The target is the peptidase C-terminal archaeal/bacterial domain-containing protein from Oscillatoria sp. FACHB-1407, possibly just one domain of it.

Target sequence: MTAEVKAQSSSEILLQETGVLETGDASLSSSGILYDEYTFEGSAGIPIRINWSSEEFPANLILLDSGYSILAIIAANGELIQEAGDSAIQNLETRPTATGASAGFSLSQPGMYRVIIAAPDAASDGQYSLSVVTETAP

Starting minibinder: GDTVRFTFYTSDGGREVVTVDLEEITDPDFREFLRRIREEGGSIEIRLSIKPSPRRNFAFSVTIEFLFRRYEYLRRQ

Folding the sequences together gives this model.
Amino acid sequence: MTAEVKAQSSSEILLQETGVLETGDASLSSSGILYDEYTFEGSAGIPIRINWSSEEFPANLILLDSGYSILAIIAANGELIQEAGDSAIQNLETRPTATGASAGFSLSQPGMYRVIIAAPDAASDGQYSLSVVTETAP
Amino acid sequence: GDTVRFTFYTSDGGREVVTVDLEEITDPDFREFLRRIREEGGSIEIRLSIKPSPRRNFAFSVTIEFLFRRYEYLRRQ
Repeated sequence: MTAEVKAQSSSEILLQETGVLETGDASLSSSGILYDEYTFEGSAGIPIRINWSSEEFPANLILLDSGYSILAIIAANGELIQEAGDSAIQNLETRPTATGASAGFSLSQPGMYRVIIAAPDAASDGQYSLSVVTETAP
Repeated sequence: GDTVRFTFYTSDGGREVVTVDLEEITDPDFREFLRRIREEGGSIEIRLSIKPSPRRNFAFSVTIEFLFRRYEYLRRQ
């Protein structure tokens, strides 16, 4: 009997949140758009998957470094709105999911990173979910 | 009036100007930050990796906000 031994790479949950955007929370000063901010510790070269979703509003995602430099802005449908011009993130791919979006990438530098869930306009609010995990290497 | 101009350059070579009215900014630290930038040059030039789209105003709003947060962060170091 020959059994295939499957090599398993470890996966780690860096963030797992269920949150609510609501009136009175933090908002973008120039537009009034509501947002929540989270942080995670990143490792260089380790593939990361961010998933976010909401059934109540189209949730946008903003990825930043610890110093608030914008690394990516991704719409609720997975459309890449903005990506940084430097090489801070690598192999970025995005896609829609049933009620949100998913982004996969690697970081070029270790350190603290920031993830922001934002409404698409000032009239939107509601519940959302967010996860940030490491992915199994091939 | 009492405004600051942000000049955004998009990946297709386009140029967008966003004017922020300081009287509409309720955070006094943010307002003073923008006032100081105006005194240093009158406008801010920012390059974005986006094409013109319906979502460009979201990107501008985010960029302006986190320019202030980055400045604030650096001052705390």

All structures and binding outcomes here are computed predictions, not experimental measurements.

## Variant 1

Following S to Y at position 49, A to Y at 59 and Y to I at 73, the binder is predicted to bind far less tightly. Originally, binder Y73 rests on target S66 and G67, while S49 and A59 graze the target. The variant cannot be placed reliably, so the cause is unclear. The starting design remains the running best.

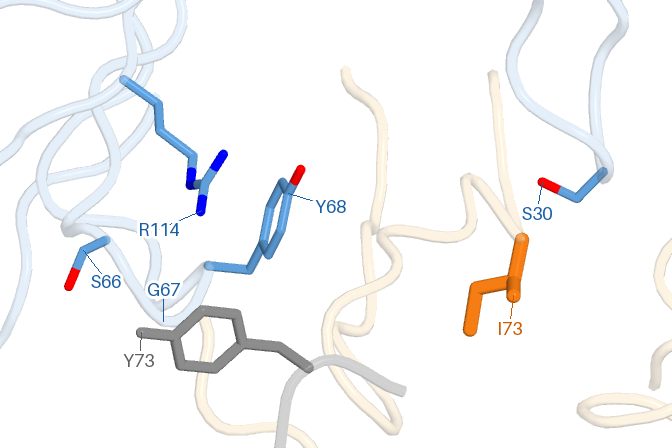
Y to I at position 73, overlaid on the earlier pose near target S66 and G67, with the old side chain gray, the new orange and the target blue. These views use one predicted model apiece and draw its polar contacts as dashes; the text goes by what most predictions agree on, which may be fewer bonds.

## Variant 2

The binding prediction for R to K at position 70 is a gain. Lysine keeps the packing on target Y68 and the hydrogen bond to target S69, trading a bond to the target's G67 backbone for packing on S69. The smaller cationic group may fit this loop better. This becomes the running best.

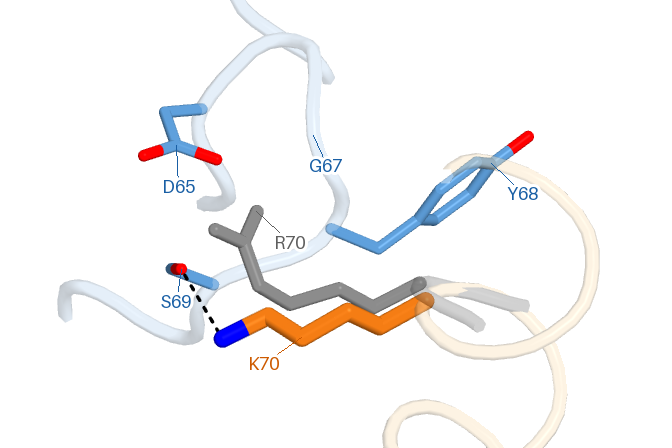
R to K at position 70, beside target G67, Y68 and S69.

## Variant 3

The predicted effect of F to T at position 30, S to G at 53 and F to L at 58 is negative. Binder F58 spans target I33, N60, I73, A118 and P120, whereas leucine reaches only N60. Position 30 also loses target S29. Either loss of aromatic packing could be responsible.

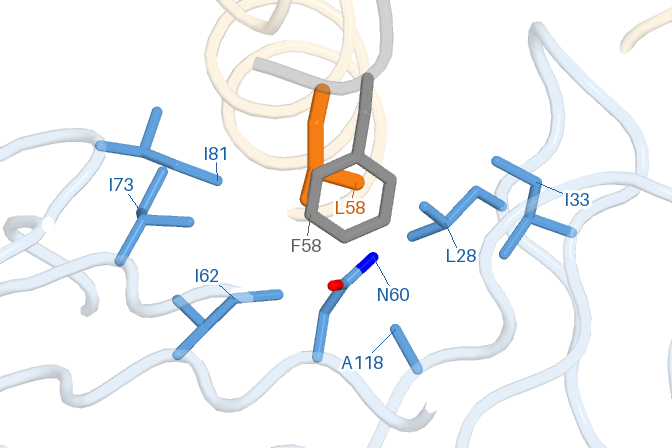
F to L at position 58, among target I33, N60 and I73.

## Variant 4

Combining L to I at position 48, F to M at 58 and K to R at 70 is modelled as affinity-reducing. Binder I48 gains packing on target Q82, but M58 misses target A118 and P120. Undoing the favorable lysine probably contributes too.

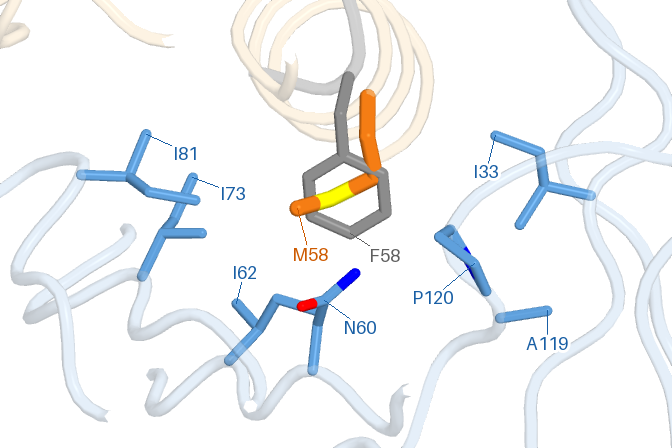
F to M at position 58, near target I33, N60 and P120.

## Variant 5

With F to T at position 30, S to K at 49 and R to F at 69, binding is expected to be much weaker. No dependable pose emerges. Phenylalanine cannot reproduce binder R69's hydrogen bond to target Y35, and the ring on target S29 is gone, but neither effect is isolated.

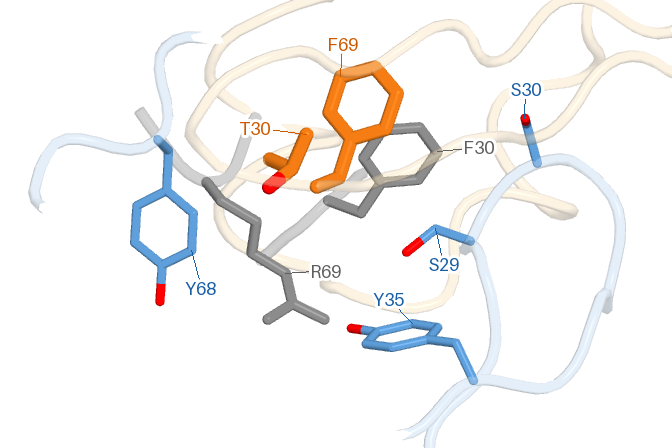
R to F at position 69 and F to T at 30, overlaid on the earlier pose near target S29, Y35 and Y68.

## Variant 6

For L to E at position 48, F to N at 58 and S to V at 61, the prediction is a large loss. The binder's placement is uncertain, though small, polar asparagine plausibly suits target I33 and I73 less well than phenylalanine does.

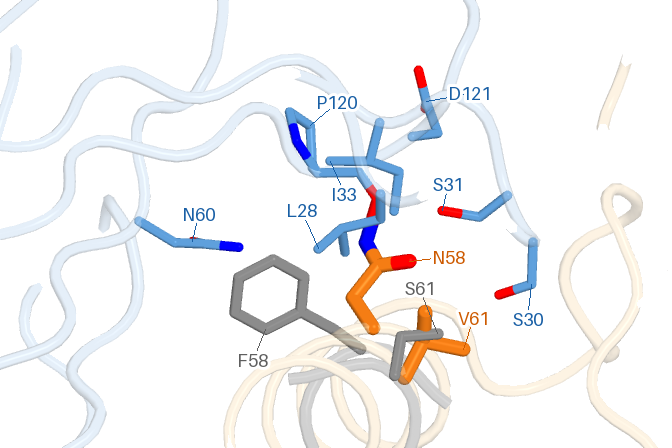
F to N at position 58 and S to V at 61, near target S31, I33 and N60.

## Variant 7

The computed effect of F to W at position 66 is neutral. Tryptophan retains target L64, Y68, I70 and I116 and adds L28, Y35 and I62. This hydrophobic patch apparently accepts a larger ring without rewarding it, and binder F66 stays.

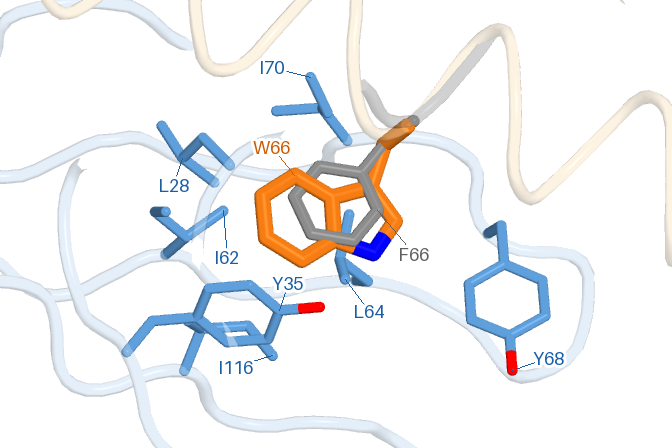
F to W at position 66, among target Y35, L64, Y68 and I116.

## Variant 8

L to F at position 48 is predicted to reduce affinity. Both side chains merely brush target Q82, so the contacts do not explain the loss.

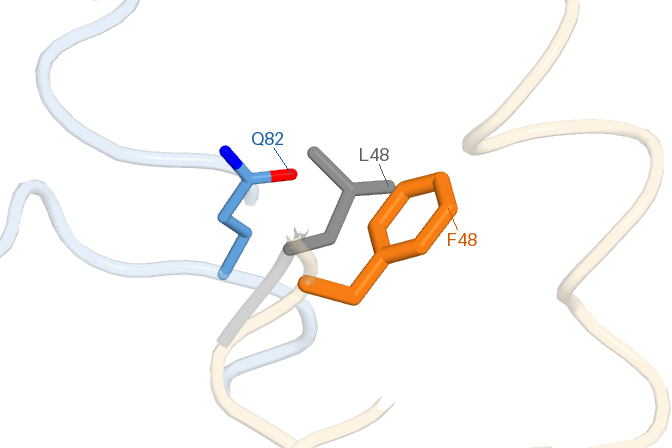
L to F at position 48, beside target Q82.

## Variant 9

After R to E at position 55, S to Y at 61 and F to K at 68, the binder is predicted to hold far less tightly. Binder R55's salt bridge to target E79 gives way to neighboring negative charges. Repulsion is a likely contributor, although binder F30 also loses target S29 while Y61 settles against target S30 and S31.

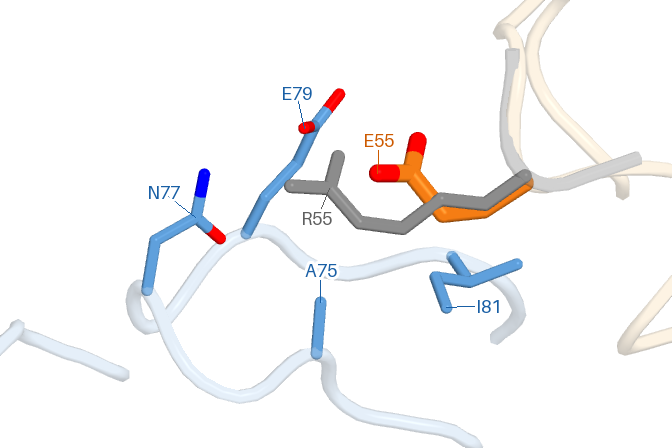
R to E at position 55, near target E79 and I81.

## Variant 10

The prediction for P to R at position 52, T to F at 63 and E to N at 65 is a loss. Binder F63 adds packing on target I70, I73 and Q82. Position 65 keeps its hydrogen bond to target S29's backbone but loses the one to its side chain, which may be part of the cost.

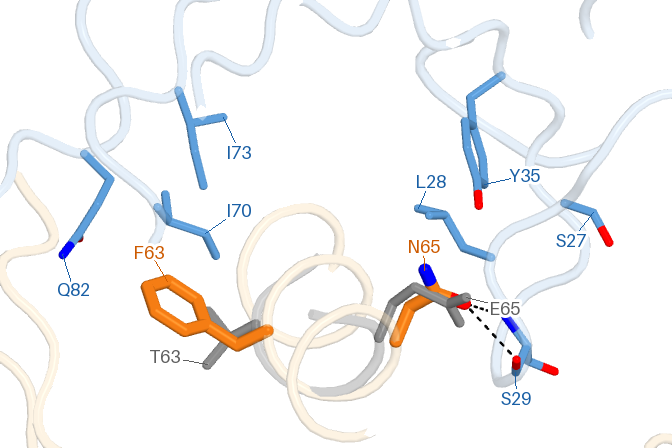
E to N at position 65 and T to F at 63, near target S29, I70 and Q82.

## Variant 11

The modelled effect of F to A at position 30 is strongly negative. Alanine cannot reach target S29, and elsewhere binder F58 loses target P120 and binder Y73 loses target Y68. These distant changes suggest that the ring helps seat the binder as a whole.

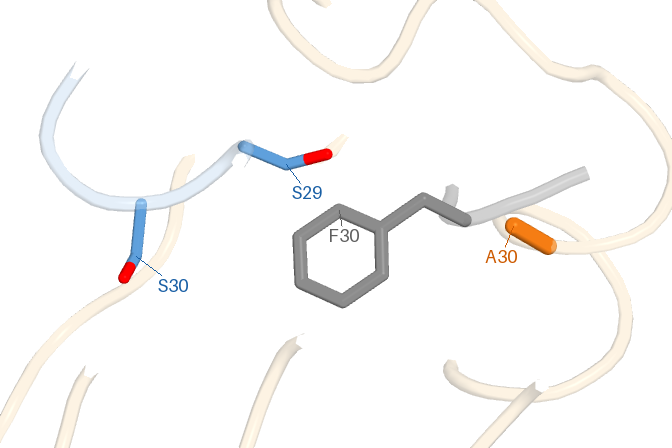
F to A at position 30, beside target S29 and S30.

## Variant 12

Together, S to N at position 49, K to R at 51 and A to H at 59 lower predicted affinity. Histidine packs against target I81 and hydrogen-bonds to Q82, both of which alanine only skimmed, while binder N49 and R51 make no lasting contact. Binder Y73 loses target Y68, but no clear cause stands out.

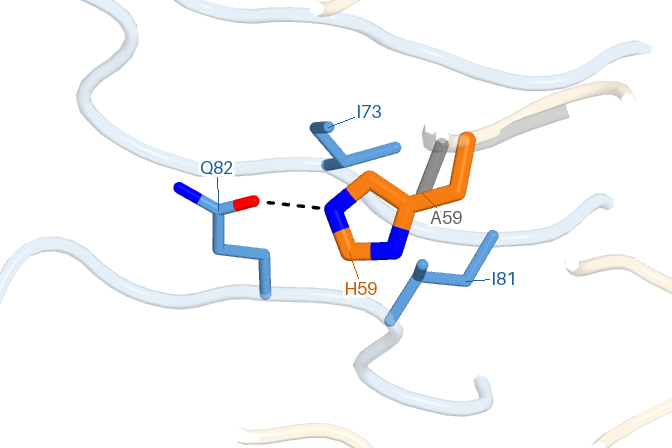
A to H at position 59, near target I73, I81 and Q82.

## Variant 13

Following L to I at position 48, P to S at 52 and F to M at 66, tighter binding is predicted. Binder I48 meets target Q82, and M66 keeps phenylalanine's partners. Binder S52, unlike proline, hydrogen-bonds to target E79, and neighboring K51 pairs backbones with target I81. Removing proline may let the loop lie along this target strand, though the mutations are not separated. All three enter the running best.

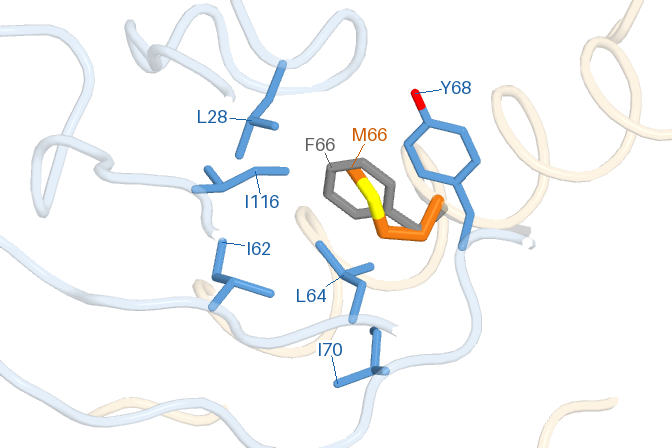
F to M at position 66, among target L64, Y68, I70 and I116.

## Variant 14

For E to D at position 45, S to I at 49 and T to N at 63, the computed result is a gain. Two glancing contacts become firmer: binder I49 pairs backbones with target E83, and binder N63 lies against target I70 and hydrogen-bonds to Q82. Position 45 stays off the interface. Fuller engagement of the strand may explain the gain, and all three mutations carry forward.

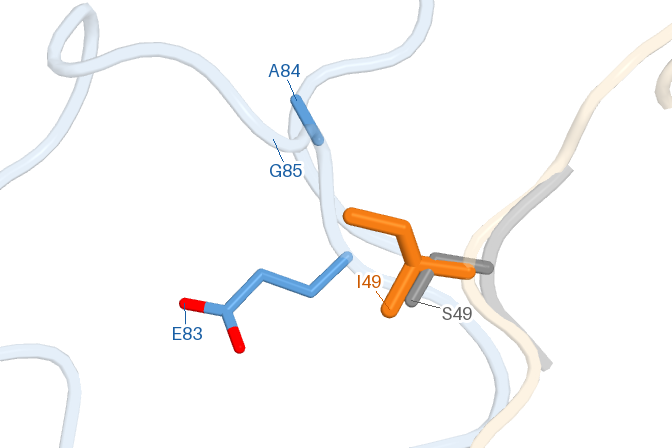
S to I at position 49, beside target E83, A84 and G85.

## Variant 15

The expected effect of I to V at position 49, I to L at 50 and F to Y at 58 is neutral. Tyrosine adds hydrogen bonds to target N60 and the A119 backbone. Reduced packing on target E83 and I81, and the loss of binder S61's bond to target S31, may offset them. The running best is unchanged.

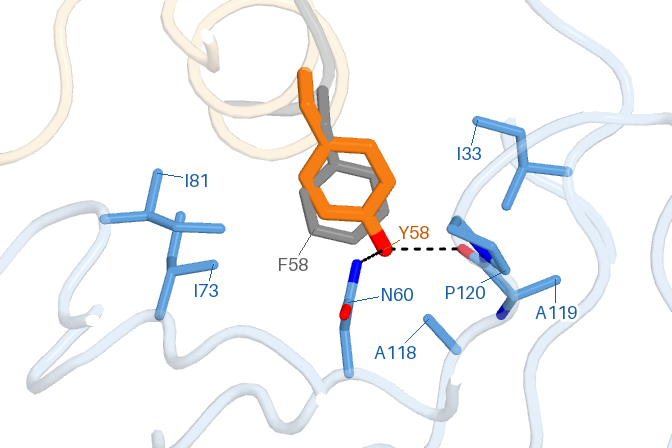
F to Y at position 58, near target N60, A119 and P120.

## Variant 16

Combining E to A at position 65, M to F at 66 and F to P at 68 is predicted to reduce affinity. Alanine gives up the hydrogen bonds to target S29. Proline may also distort the helix, consistent with binder K70 and Y73 losing target Y68.

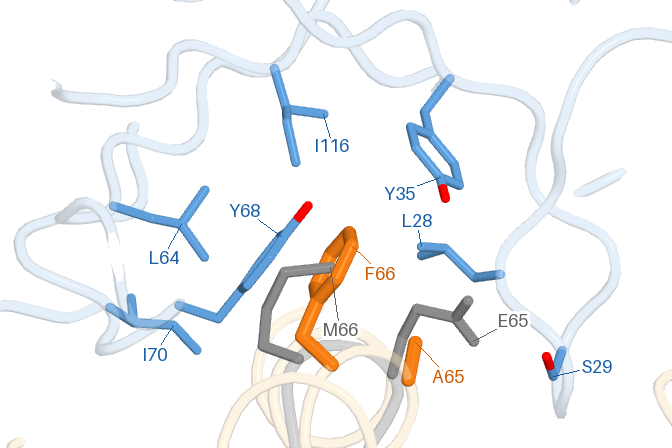
M to F at position 66 and E to A at 65, near target L28, S29 and Y68.

## Variant 17

With E to D at position 65, the binder is expected to bind about as tightly as the running best. Aspartate keeps target L28 and the S29 backbone, exchanging the bond to S29's side chain for bonds to target S30. This serine-rich loop seems to accommodate either acid, and binder E65 stays.

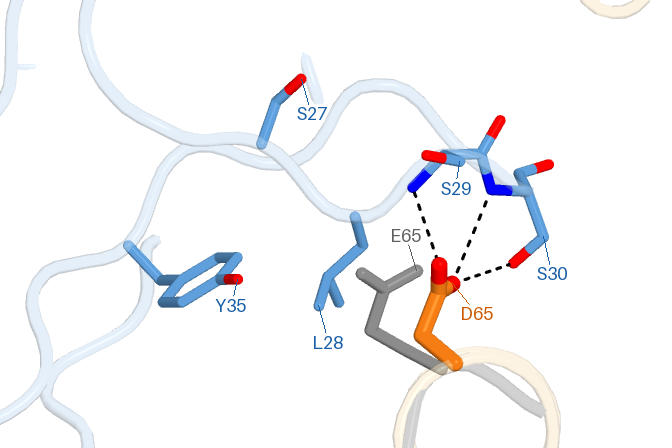
E to D at position 65, beside target L28, S29 and S30.

## Variant 18

The prediction for I to W at position 50, S to N at 61 and E to S at 65 is a large loss. Packing on target I81 fades at position 50, and positions 61 and 65 lose hydrogen bonds to the side chains of target S31 and S29, respectively. Loosening two regions at once may account for the size of the drop.

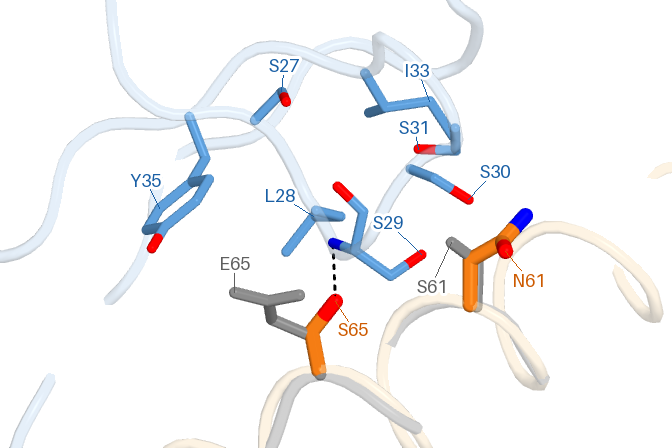
E to S at position 65 and S to N at 61, near target S29, S30 and S31.

## What the target wants

The overall best is variant 14, which includes the mutations of variants 2 and 13 and is predicted to bind far better than the start.

Final sequence: GDTVRFTFYTSDGGREVVTVDLEEITDPDFREFLRRIREEGGSIDIRIIIKSSPRRNFAFSVNIEMLFRKYEYLRRQ

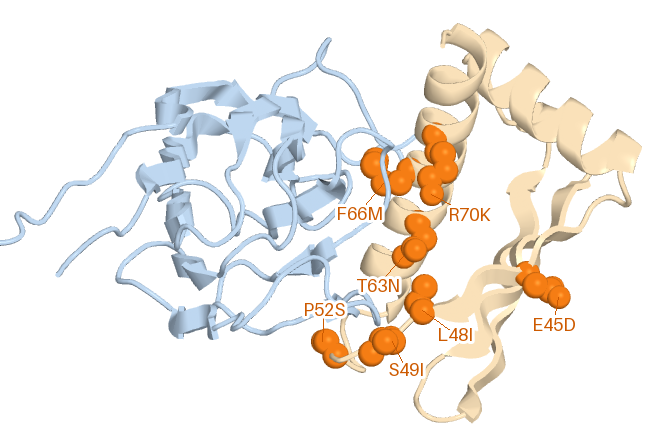
The final complex, with the target pale blue, the binder pale orange and side chains that differ from the start as orange spheres.

The predictions favor a binder helix with an aromatic ring at position 58 and hydrophobic side chains at 62 and 66, covering the target's nonpolar strand residues. Polar groups flank this core: binder S61 and an acid at 65 face the target's serine-rich loop, R69 bonds to target Y35, and lysine is preferred to arginine at 70. On the other binder helix, F30 matters more than its modest contact suggests.

Along target I81 to E83, the favored designs pair backbones through binder positions 49 to 52, with R55 opposite target E79. They carry I48, I49, S52, N63 and M66, although these are supported only in combination.

The predictions argue against alanine at 30 and phenylalanine at 48. Less directly, they disfavor losing the ring at 58, placing an acid at 55, removing the acid at 65 and putting proline in the binding helix. Extra contacts alone do not ensure better predicted binding.